# Mutating a nanobody against an ArsR/SmtB family transcription factor

The target is an ArsR/SmtB family metalloregulator from Agrobacterium: MLKPVDLMAAMANEHRLDILRLLLQQEINVSDLANRIGLSHSALSQHLAKLRAFNLVQTRRDAQTVYYSSRHHAARMLIDCLDAIENEPSHPIERSKLDHEVNEYALL

The starting binder is a 114-residue nanobody: QVQLVESGGGLVQVGGSLRLSCVVSGSISSLYLIGWYRQAPGKRREMVADINYNGIAFYAGSVKGRFTISRDNAKKTSYLQMNNVKPEDTGVYYCRLLYGRSYWGQGTQVTVSS

In silico complex, binder last:
Amino acid sequence: MLKPVDLMAAMANEHRLDILRLLLQQEINVSDLANRIGLSHSALSQHLAKLRAFNLVQTRRDAQTVYYSSRHHAARMLIDCLDAIENEPSHPIERSKLDHEVNEYALL
Amino acid sequence: QVQLVESGGGLVQVGGSLRLSCVVSGSISSLYLIGWYRQAPGKRREMVADINYNGIAFYAGSVKGRFTISRDNAKKTSYLQMNNVKPEDTGVYYCRLLYGRSYWGQGTQVTVSS
């Protein structure tokens, strides 16, 4: 069983939260997921590896295509709780549109 | 503070067309990833279409070729054009904005009748 602190650590990244927000709603292939989130395939791969390591996502292979999804109950509950908290929204992709590609969200 | 309001739902005959609108208000600088989900009675909410900040659209297989999603960034609005509707398209349609978190609208009912 994943301890709460490990669950929180695995989810402590704006990109990984967005990845989970999408994957809890549908199964998505890696290429489409990268495009929806606005990440390079390399950056997405690193985030997905962290989520896989904590069993927060699962994969299904169909020929050369890998699909991701999530059915993790606790992650869904945490996401719902976080989304209910009123705060000022911000989004990493808006900063990259300013031609200053500082990937402050990469993998820490 | 951020609100999503859907409109345009109602009754439509099989094979007909309907256009849904989702207006986003509040302190949002862009429509990063906005889309439409639907829920039929007794079923889980499912994705219908998404459109990202670059205007690239993604569709569920069941609606490809029949539905078209679009966005108007100046009006902070997303549209879902539903053509050639089928009985299985019946449900409550929800707008979802992904912008640092998920924002959901209240839903608009679409009922496809023969």

Residues are numbered sequentially along each chain, not by an antibody scheme. All structures and outcomes here are computed rather than measured.

The site is mostly helical. The target's Leu22 offers a hydrophobic surface, with charged and polar residues such as Asp18, Arg21, Gln25, Asp32, Asn35 and Arg36 nearby. In the starting model, the binder's Leu33 (CDR1) and Leu98 (CDR3) rest on that leucine, while its Asp50 (CDR2) forms a salt bridge with target Arg36. Each trial mutates the best design so far, called the parent sequence, and is compared with it.

## Trial 1: Tyr103Ile

Tyr103Ile is predicted to lower affinity. The binder's Tyr103, in CDR3, has no steady contact with the target, yet the isoleucine variant cannot be placed reliably. Contacts do not explain this, though the aromatic ring may support the loop.

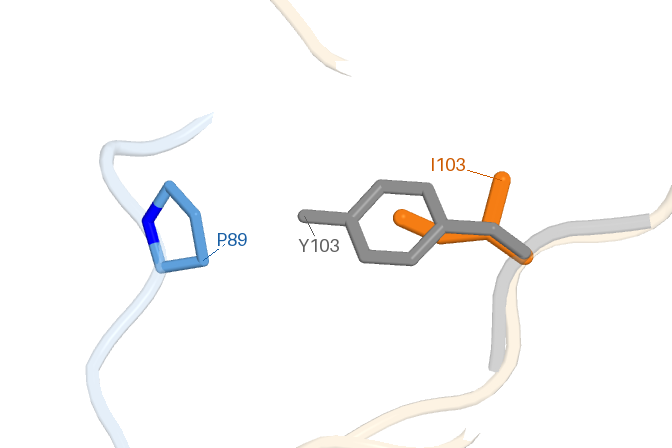
Tyr103Ile near target Pro89, overlaid on the parent's pose, with the old side chain gray, the new one orange and target residues blue. These views use one predicted model apiece and draw its polar contacts as dashes; the text counts only contacts that most of the models share.

## Trial 2: Tyr32Arg/Tyr53Pro

With Tyr32Arg/Tyr53Pro, the complex is expected to be less stable. The binder's Tyr32, in CDR1, lies against target Ile37 and hydrogen-bonds to its backbone, while Tyr53, in CDR2, only grazes target Gly38 and Lys97. The variant has no dependable pose. Proline restricts the backbone and could distort CDR2, but either mutation might be responsible.

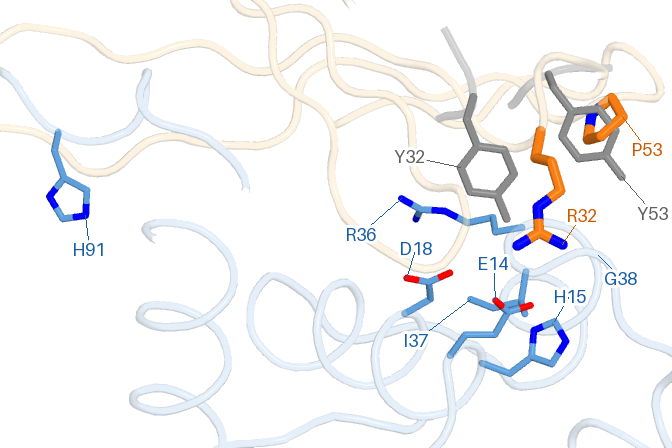
Tyr32Arg/Tyr53Pro with target Glu14, Asp18, Ile37 and Gly38.

## Trial 3: Leu98Val/Tyr103Phe

The predicted affinity of Leu98Val/Tyr103Phe falls behind that of the parent sequence. The binder's Leu98 nestles against target Asp18, Arg21 and Leu22, and the shorter valine may not reach as well. Phenylalanine removes only a hydroxyl, from a residue without steady contacts. With the variant's placement uncertain, this reading remains tentative.

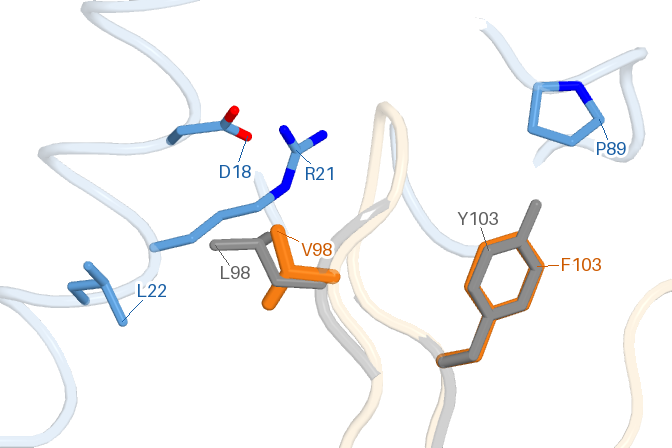
Leu98Val/Tyr103Phe overlaid on the parent's pose, near target Asp18, Arg21, Leu22 and Pro89.

## Trial 4: Leu98Tyr/Tyr99Ala

Leu98Tyr/Tyr99Ala makes the nanobody a poorer binder in the prediction. Tyrosine puts a bulky ring where leucine fits against target Leu22, and alanine cannot make the side-chain hydrogen bond that a tyrosine offers; the parent's Tyr99 bonds to target Glu94. No clear pose emerges, and the two effects cannot be separated.

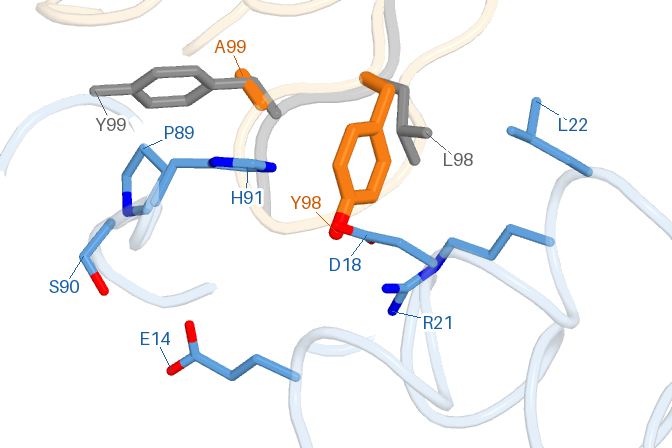
Leu98Tyr/Tyr99Ala overlaid on the parent's pose, near target Glu14, Asp18, Arg21 and Leu22.

## Trial 5: Tyr32Arg/Phe58Tyr

Incorporating Tyr32Arg/Phe58Tyr is predicted to boost affinity. The pose shifts, and binder position 32 trades its contacts with target Ile37 for salt bridges to Glu14 and Asp18, acidic partners that suit a long, positive side chain. In CDR2, Tyr58 keeps the phenylalanine's packing against target Asp32 and Arg36, but not Asn35. The binder's Gly100 gains a backbone hydrogen bond to target Asp18, while its Arg101 lets go of target Asp83.

The salt bridges are a plausible source of the gain, although neither mutation is tested alone. Their shared arginine also suggests that proline was the difficulty in trial 2. Both mutations enter the parent sequence.

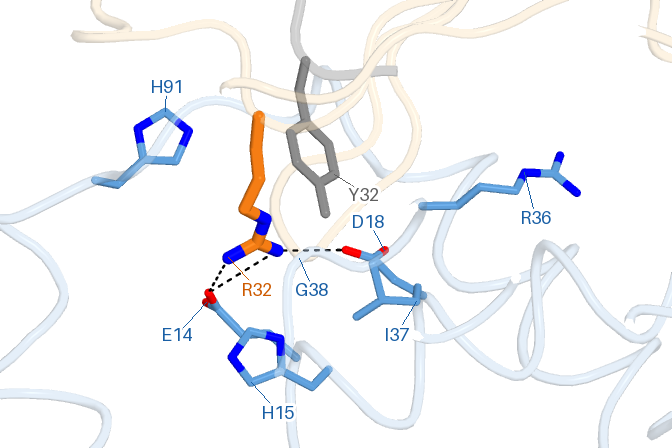
Tyr32Arg with target Glu14, His15, Asp18 and Ile37.

## Trial 6: Tyr58Gln/Arg101Asp

The Tyr58Gln/Arg101Asp change seems to hurt predicted binding badly. Glutamine removes the ring lying against target Asp32 and Arg36. In CDR3, Arg101 rests on target Glu86, so aspartate would bring a negative charge toward another. Either could explain why the variant finds no reliable pose.

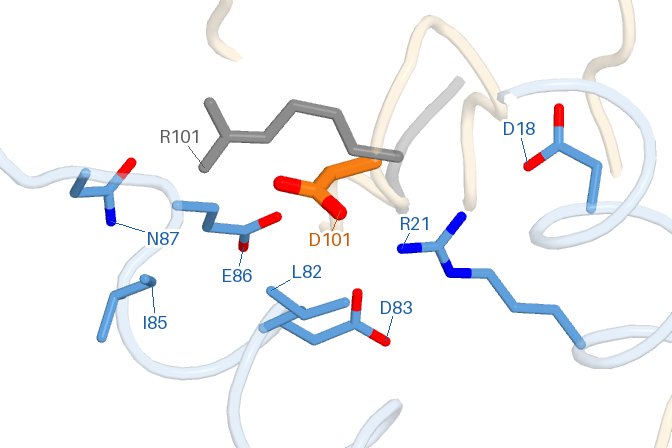
Arg101Asp overlaid on the parent's pose, near target Arg21, Asp83 and Glu86.

## Trial 7: Tyr58Phe/Tyr103Thr

Predicted affinity declines steeply with Tyr58Phe/Tyr103Thr, and the pose becomes uncertain. Phenylalanine retains a ring for target Asp32 and Arg36 but lacks the hydroxyl. Threonine replaces a tyrosine that only brushes target Glu86. Since Tyr103Ile was unfavorable alone, losing that second ring may contribute, so this is no clean test of the Tyr58 hydroxyl.

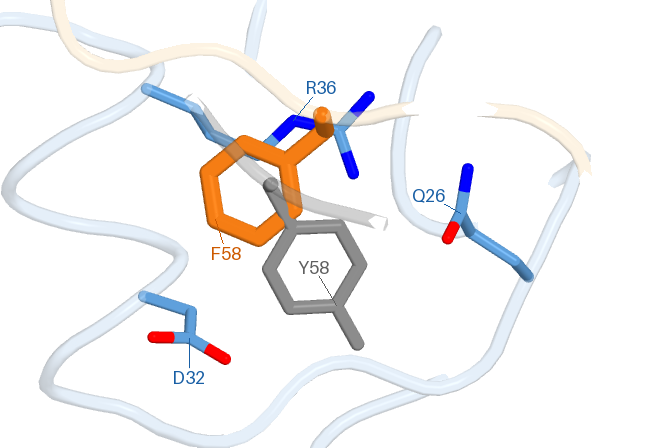
Tyr58Phe with target Gln26, Asp32 and Arg36.

## Trial 8: Tyr58Ser/Leu98Ile

If the binder acquires Tyr58Ser/Leu98Ile, the modelled complex is less stable. The small Ser58 still touches target Arg36 but misses Asp32, and Ile98 keeps target Asp18 and Leu22 but misses Arg21. The binder's Arg32 also loses its salt bridge to target Glu14, and Gly100 loses its backbone hydrogen bonds to target Asp18 and Arg21. New contacts between binder Arg96 and target Arg21 apparently do not compensate. Even conservative or local changes can accompany losses across the interface.

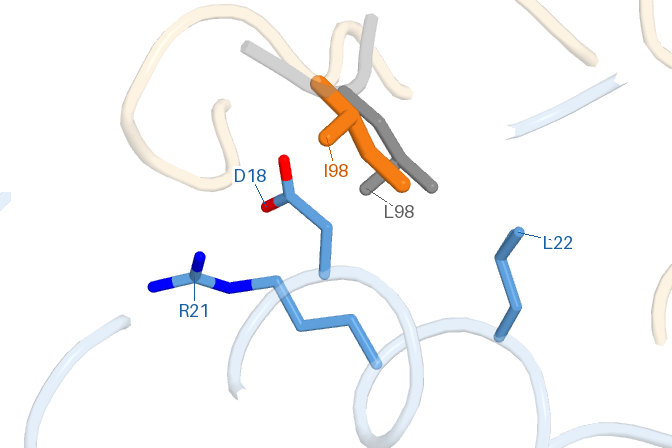
Leu98Ile with target Asp18, Arg21 and Leu22.

## Trial 9: Arg32Asp

Set against the parent sequence, Arg32Asp comes out behind in computed affinity. The binder's arginine pairs with target Glu14 and Asp18, whereas aspartate is shorter and shares their charge. The variant cannot be positioned with confidence. This single mutation supports the inference that the acidic patch disfavors a negative partner here.

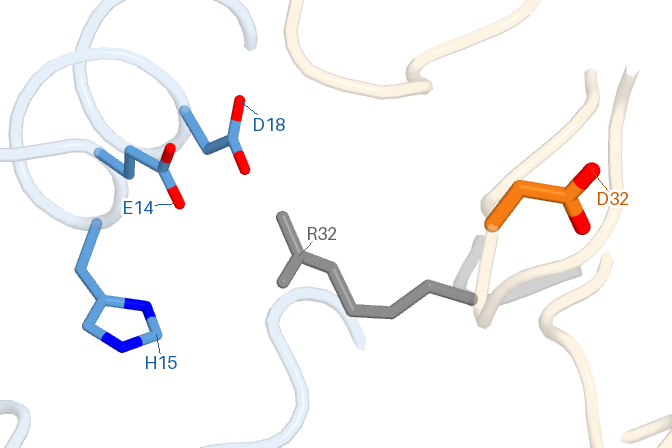
Arg32Asp with target Glu14, His15 and Asp18.

## Trial 10: Gly100Glu/Ser102Trp

Gly100Glu/Ser102Trp is predicted to make a far poorer binder, with no settled pose. The backbone of Gly100 hydrogen-bonds to target Asp18 and Arg21, a close approach that may leave little room for a side chain, especially an acidic one. Ser102 lightly touches target Arg21, Asp83 and Glu86, and tryptophan could crowd them.

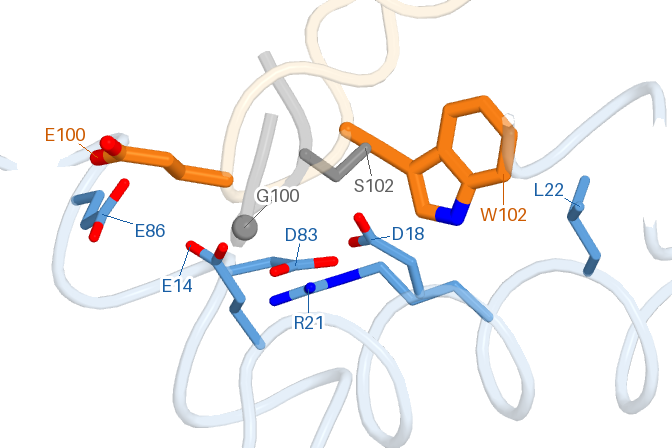
Gly100Glu/Ser102Trp with target Asp18, Arg21, Asp83 and Glu86.

## Trial 11: Asn52Asp/Gly100Asn

Introducing Asn52Asp/Gly100Asn is expected to reduce affinity. The binder's Asn52, in CDR2, hydrogen-bonds to the backbone of target Asn35, and aspartate lacks the amide that can donate such a bond. Asparagine adds bulk where Gly100 approaches target Asp18 and Arg21. The pose is again unresolved, consistent with a preference for glycine but not proof of one.

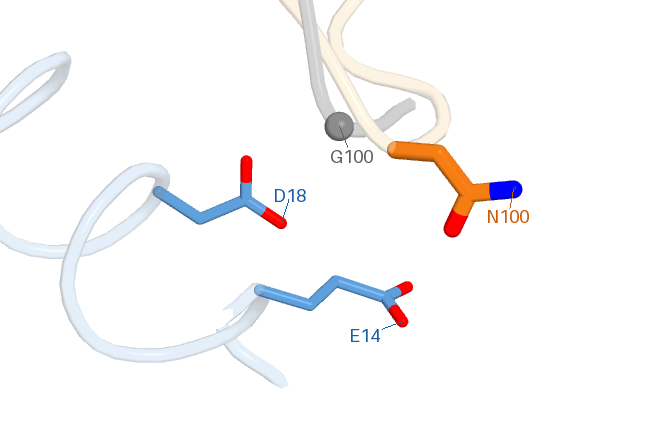
Gly100Asn with target Glu14 and Asp18.

## Trial 12: Arg96Leu/Arg101Asp

The Arg96Leu/Arg101Asp change appears to hurt greatly in the prediction, leaving no trustworthy pose. Leucine removes a possible repulsion between binder Arg96 and target Arg21, but aspartate again replaces the arginine beside target Glu86. Both variants carrying Arg101Asp fare very poorly, which points toward that charge reversal without isolating it.

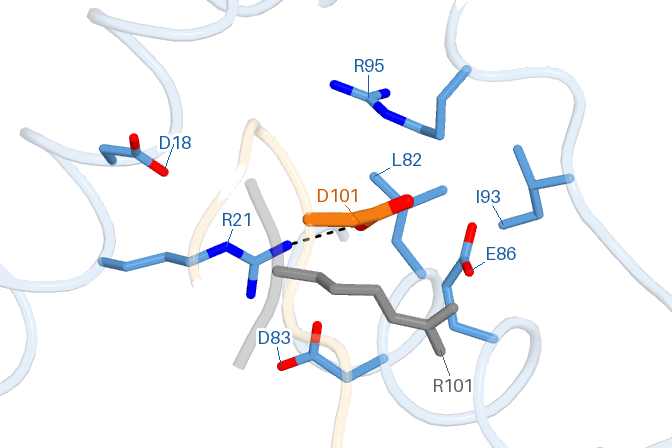
Arg101Asp with target Arg21, Asp83 and Glu86.

## Trial 13: Arg32Tyr/Tyr58Asn

Computed affinity drops sharply with Arg32Tyr/Tyr58Asn. Restoring Tyr32 removes the charge that pairs with target Glu14 and Asp18, while Asn58 offers much less surface to target Asp32 and Arg36. The variant has no convincing placement, perhaps because separate parts of the interface are disturbed together.

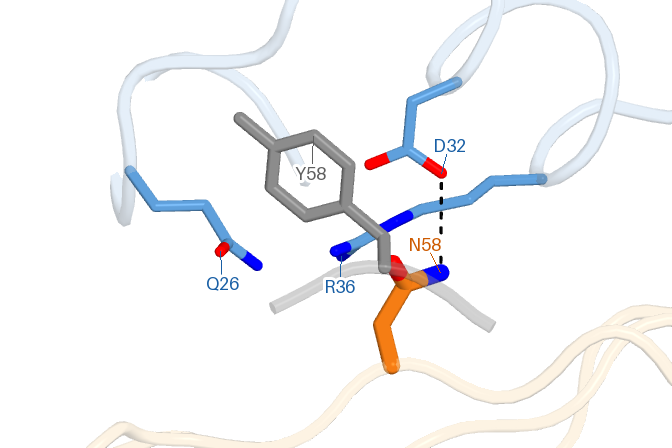
Tyr58Asn with target Gln26, Asp32 and Arg36.

## Trial 14: Ser30Asp/Leu31Ile

With Ser30Asp/Leu31Ile, the complex is predicted to be more stable. Neither CDR1 position holds a steady contact with the target, before or after. The gains appear elsewhere: binder Arg96 forms a salt bridge with target Asp83, and the backbones of binder Ser102 and Trp104 hydrogen-bond to target Asn87. An indirect effect on loop shape is possible, but the contacts reveal neither the mechanism nor which mutation matters. Both join the parent sequence.

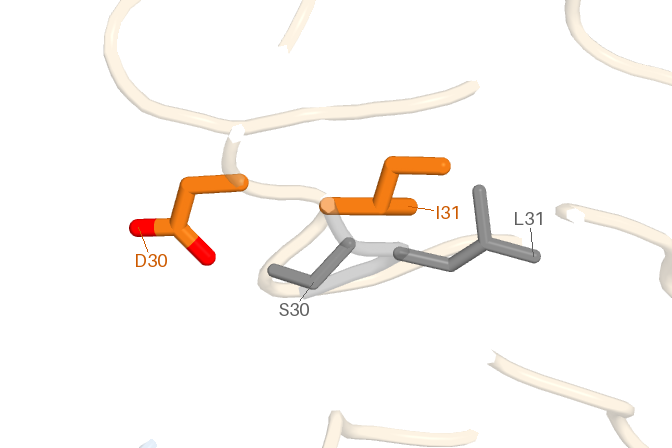
Ser30Asp/Leu31Ile, with no target residue close enough to be drawn.

## Trial 15: Ile56Ser/Ser102Leu

The Ile56Ser/Ser102Leu variant trails far behind the parent sequence in predicted affinity. Ile56, in CDR2, only skims target Asn35. Ser102 now sits against target Arg21, with backbone hydrogen bonds to target Glu86 and Asn87. A larger, hydrophobic leucine might disrupt this polar arrangement, though the variant gives no firm pose to inspect.

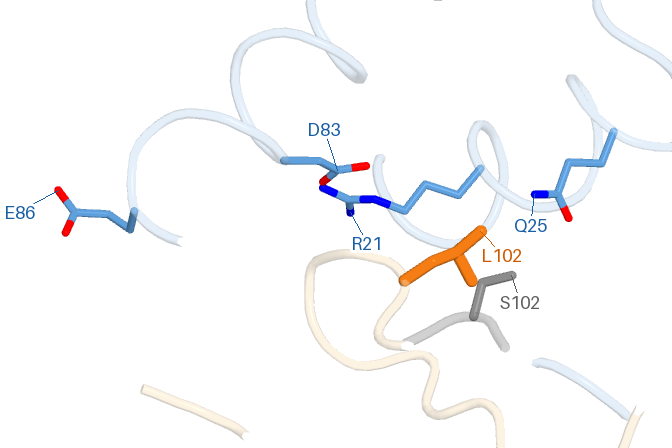
Ser102Leu with target Arg21, Gln25, Asp83 and Glu86.

## Trial 16: Ile56Thr/Tyr58Arg

Ile56Thr/Tyr58Arg makes a much poorer predicted binder, whose position is uncertain. Threonine changes only a light contact with target Asn35. Arginine at binder position 58 could in principle pair with target Asp32, but it sacrifices the ring and may be repelled by target Arg36.

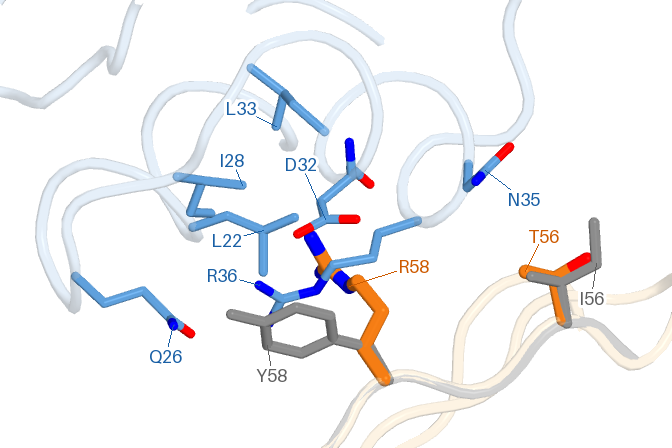
Ile56Thr/Tyr58Arg overlaid on the parent's pose, near target Asp32, Asn35 and Arg36.

## Trial 17: Tyr58Asn/Ser102Asp

Incorporating Tyr58Asn/Ser102Asp is expected to cut affinity heavily. Asparagine again removes the ring from target Asp32 and Arg36. Aspartate at binder position 102 might suit target Arg21, but the acidic Asp83 and Glu86 are also close. No reliable pose is found, and either mutation could account for the decline.

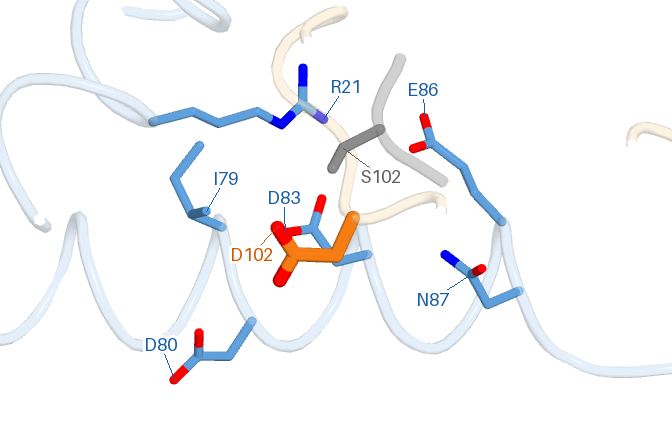
Ser102Asp overlaid on the parent's pose, near target Arg21, Asp83, Glu86 and Asn87.

## Trial 18: Tyr99Asn

The Tyr99Asn change seems to help predicted binding greatly. Both the old and new CDR3 side chains make only glancing contact with target Glu14 and Asp18, and the binder's Arg32 actually loses its salt bridge to Asp18. The contacts therefore do not explain the gain. A smaller polar residue may simply sit more comfortably beside the acidic patch. Asn99 is carried into the parent sequence.

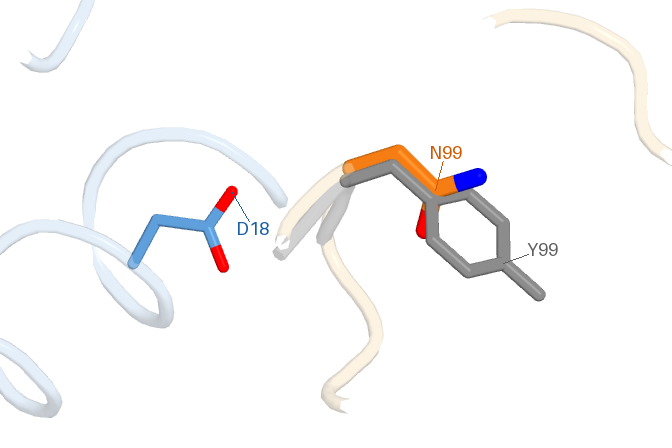
Tyr99Asn with target Asp18.

## Trial 19: Leu98Asn

Leu98Asn brings a large decline in predicted affinity. The binder's leucine packs against target Leu22, whereas asparagine loses that contact and merely brushes target Asp18 and Arg21. Binder Leu33 also loses target Arg36, while Tyr53 gains packing and a hydrogen bond at target Gly38. Because this mutation stands alone, it is the clearest evidence for leucine at position 98, probably because a polar amide is a poor match for a hydrophobic surface.

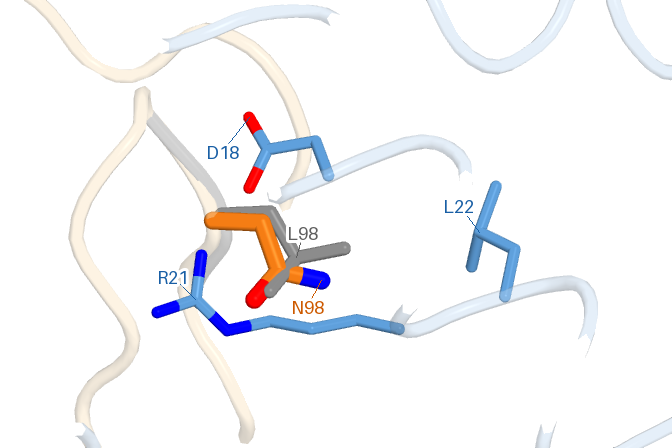
Leu98Asn with target Asp18, Arg21 and Leu22.

## The final design

The best design overall comes from trial 18 and carries Ser30Asp/Leu31Ile/Tyr32Arg/Phe58Tyr/Tyr99Asn. Its predicted binding is far better than that of the starting nanobody, and its interface is modelled with confidence.

Final sequence: QVQLVESGGGLVQVGGSLRLSCVVSGSISDIRLIGWYRQAPGKRREMVADINYNGIAYYAGSVKGRFTISRDNAKKTSYLQMNNVKPEDTGVYYCRLLNGRSYWGQGTQVTVSS

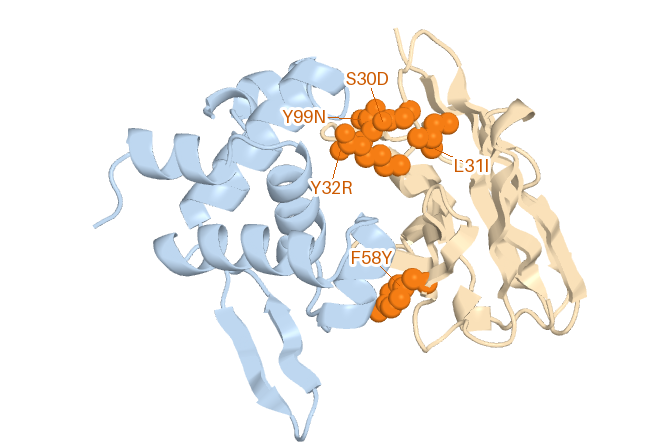
The final complex, with the target pale blue, the binder pale orange and side chains that differ from the start as orange spheres.

## What this target wants from a binder

The predictions favor hydrophobic cover for target Leu22, supplied by binder Leu33 and Leu98, with complementary charges around it. Binder Arg32 pairs with target Glu14, Arg101 with target Glu86, and Asp50 with target Arg36. An aromatic Tyr58 lies against target Asp32 and Arg36, and Asn52 hydrogen-bonds to the backbone of target Asn35. The framework contributes through Tyr37 and Arg45, both at target Gln25, although these two, Leu33 and Asp50 are never varied.

In CDR3, the predictions favor small residues that let the backbone approach: Gly100 at target Asp18 and Arg21, and Ser102 at target Arg21 and Asn87. Asparagine is strongly preferred to tyrosine at position 99. Some residues with little direct contact also seem to matter, so Tyr103 and the Asp30/Ile31 pair are worth keeping.

The predictions argue against acidic residues at binder positions 32 and 101, a polar residue at 98, added bulk at 100 or 102, and loss of the ring at 58. The warnings for positions 32 and 98 rest on single mutations, while the others come from paired mutations and are less certain.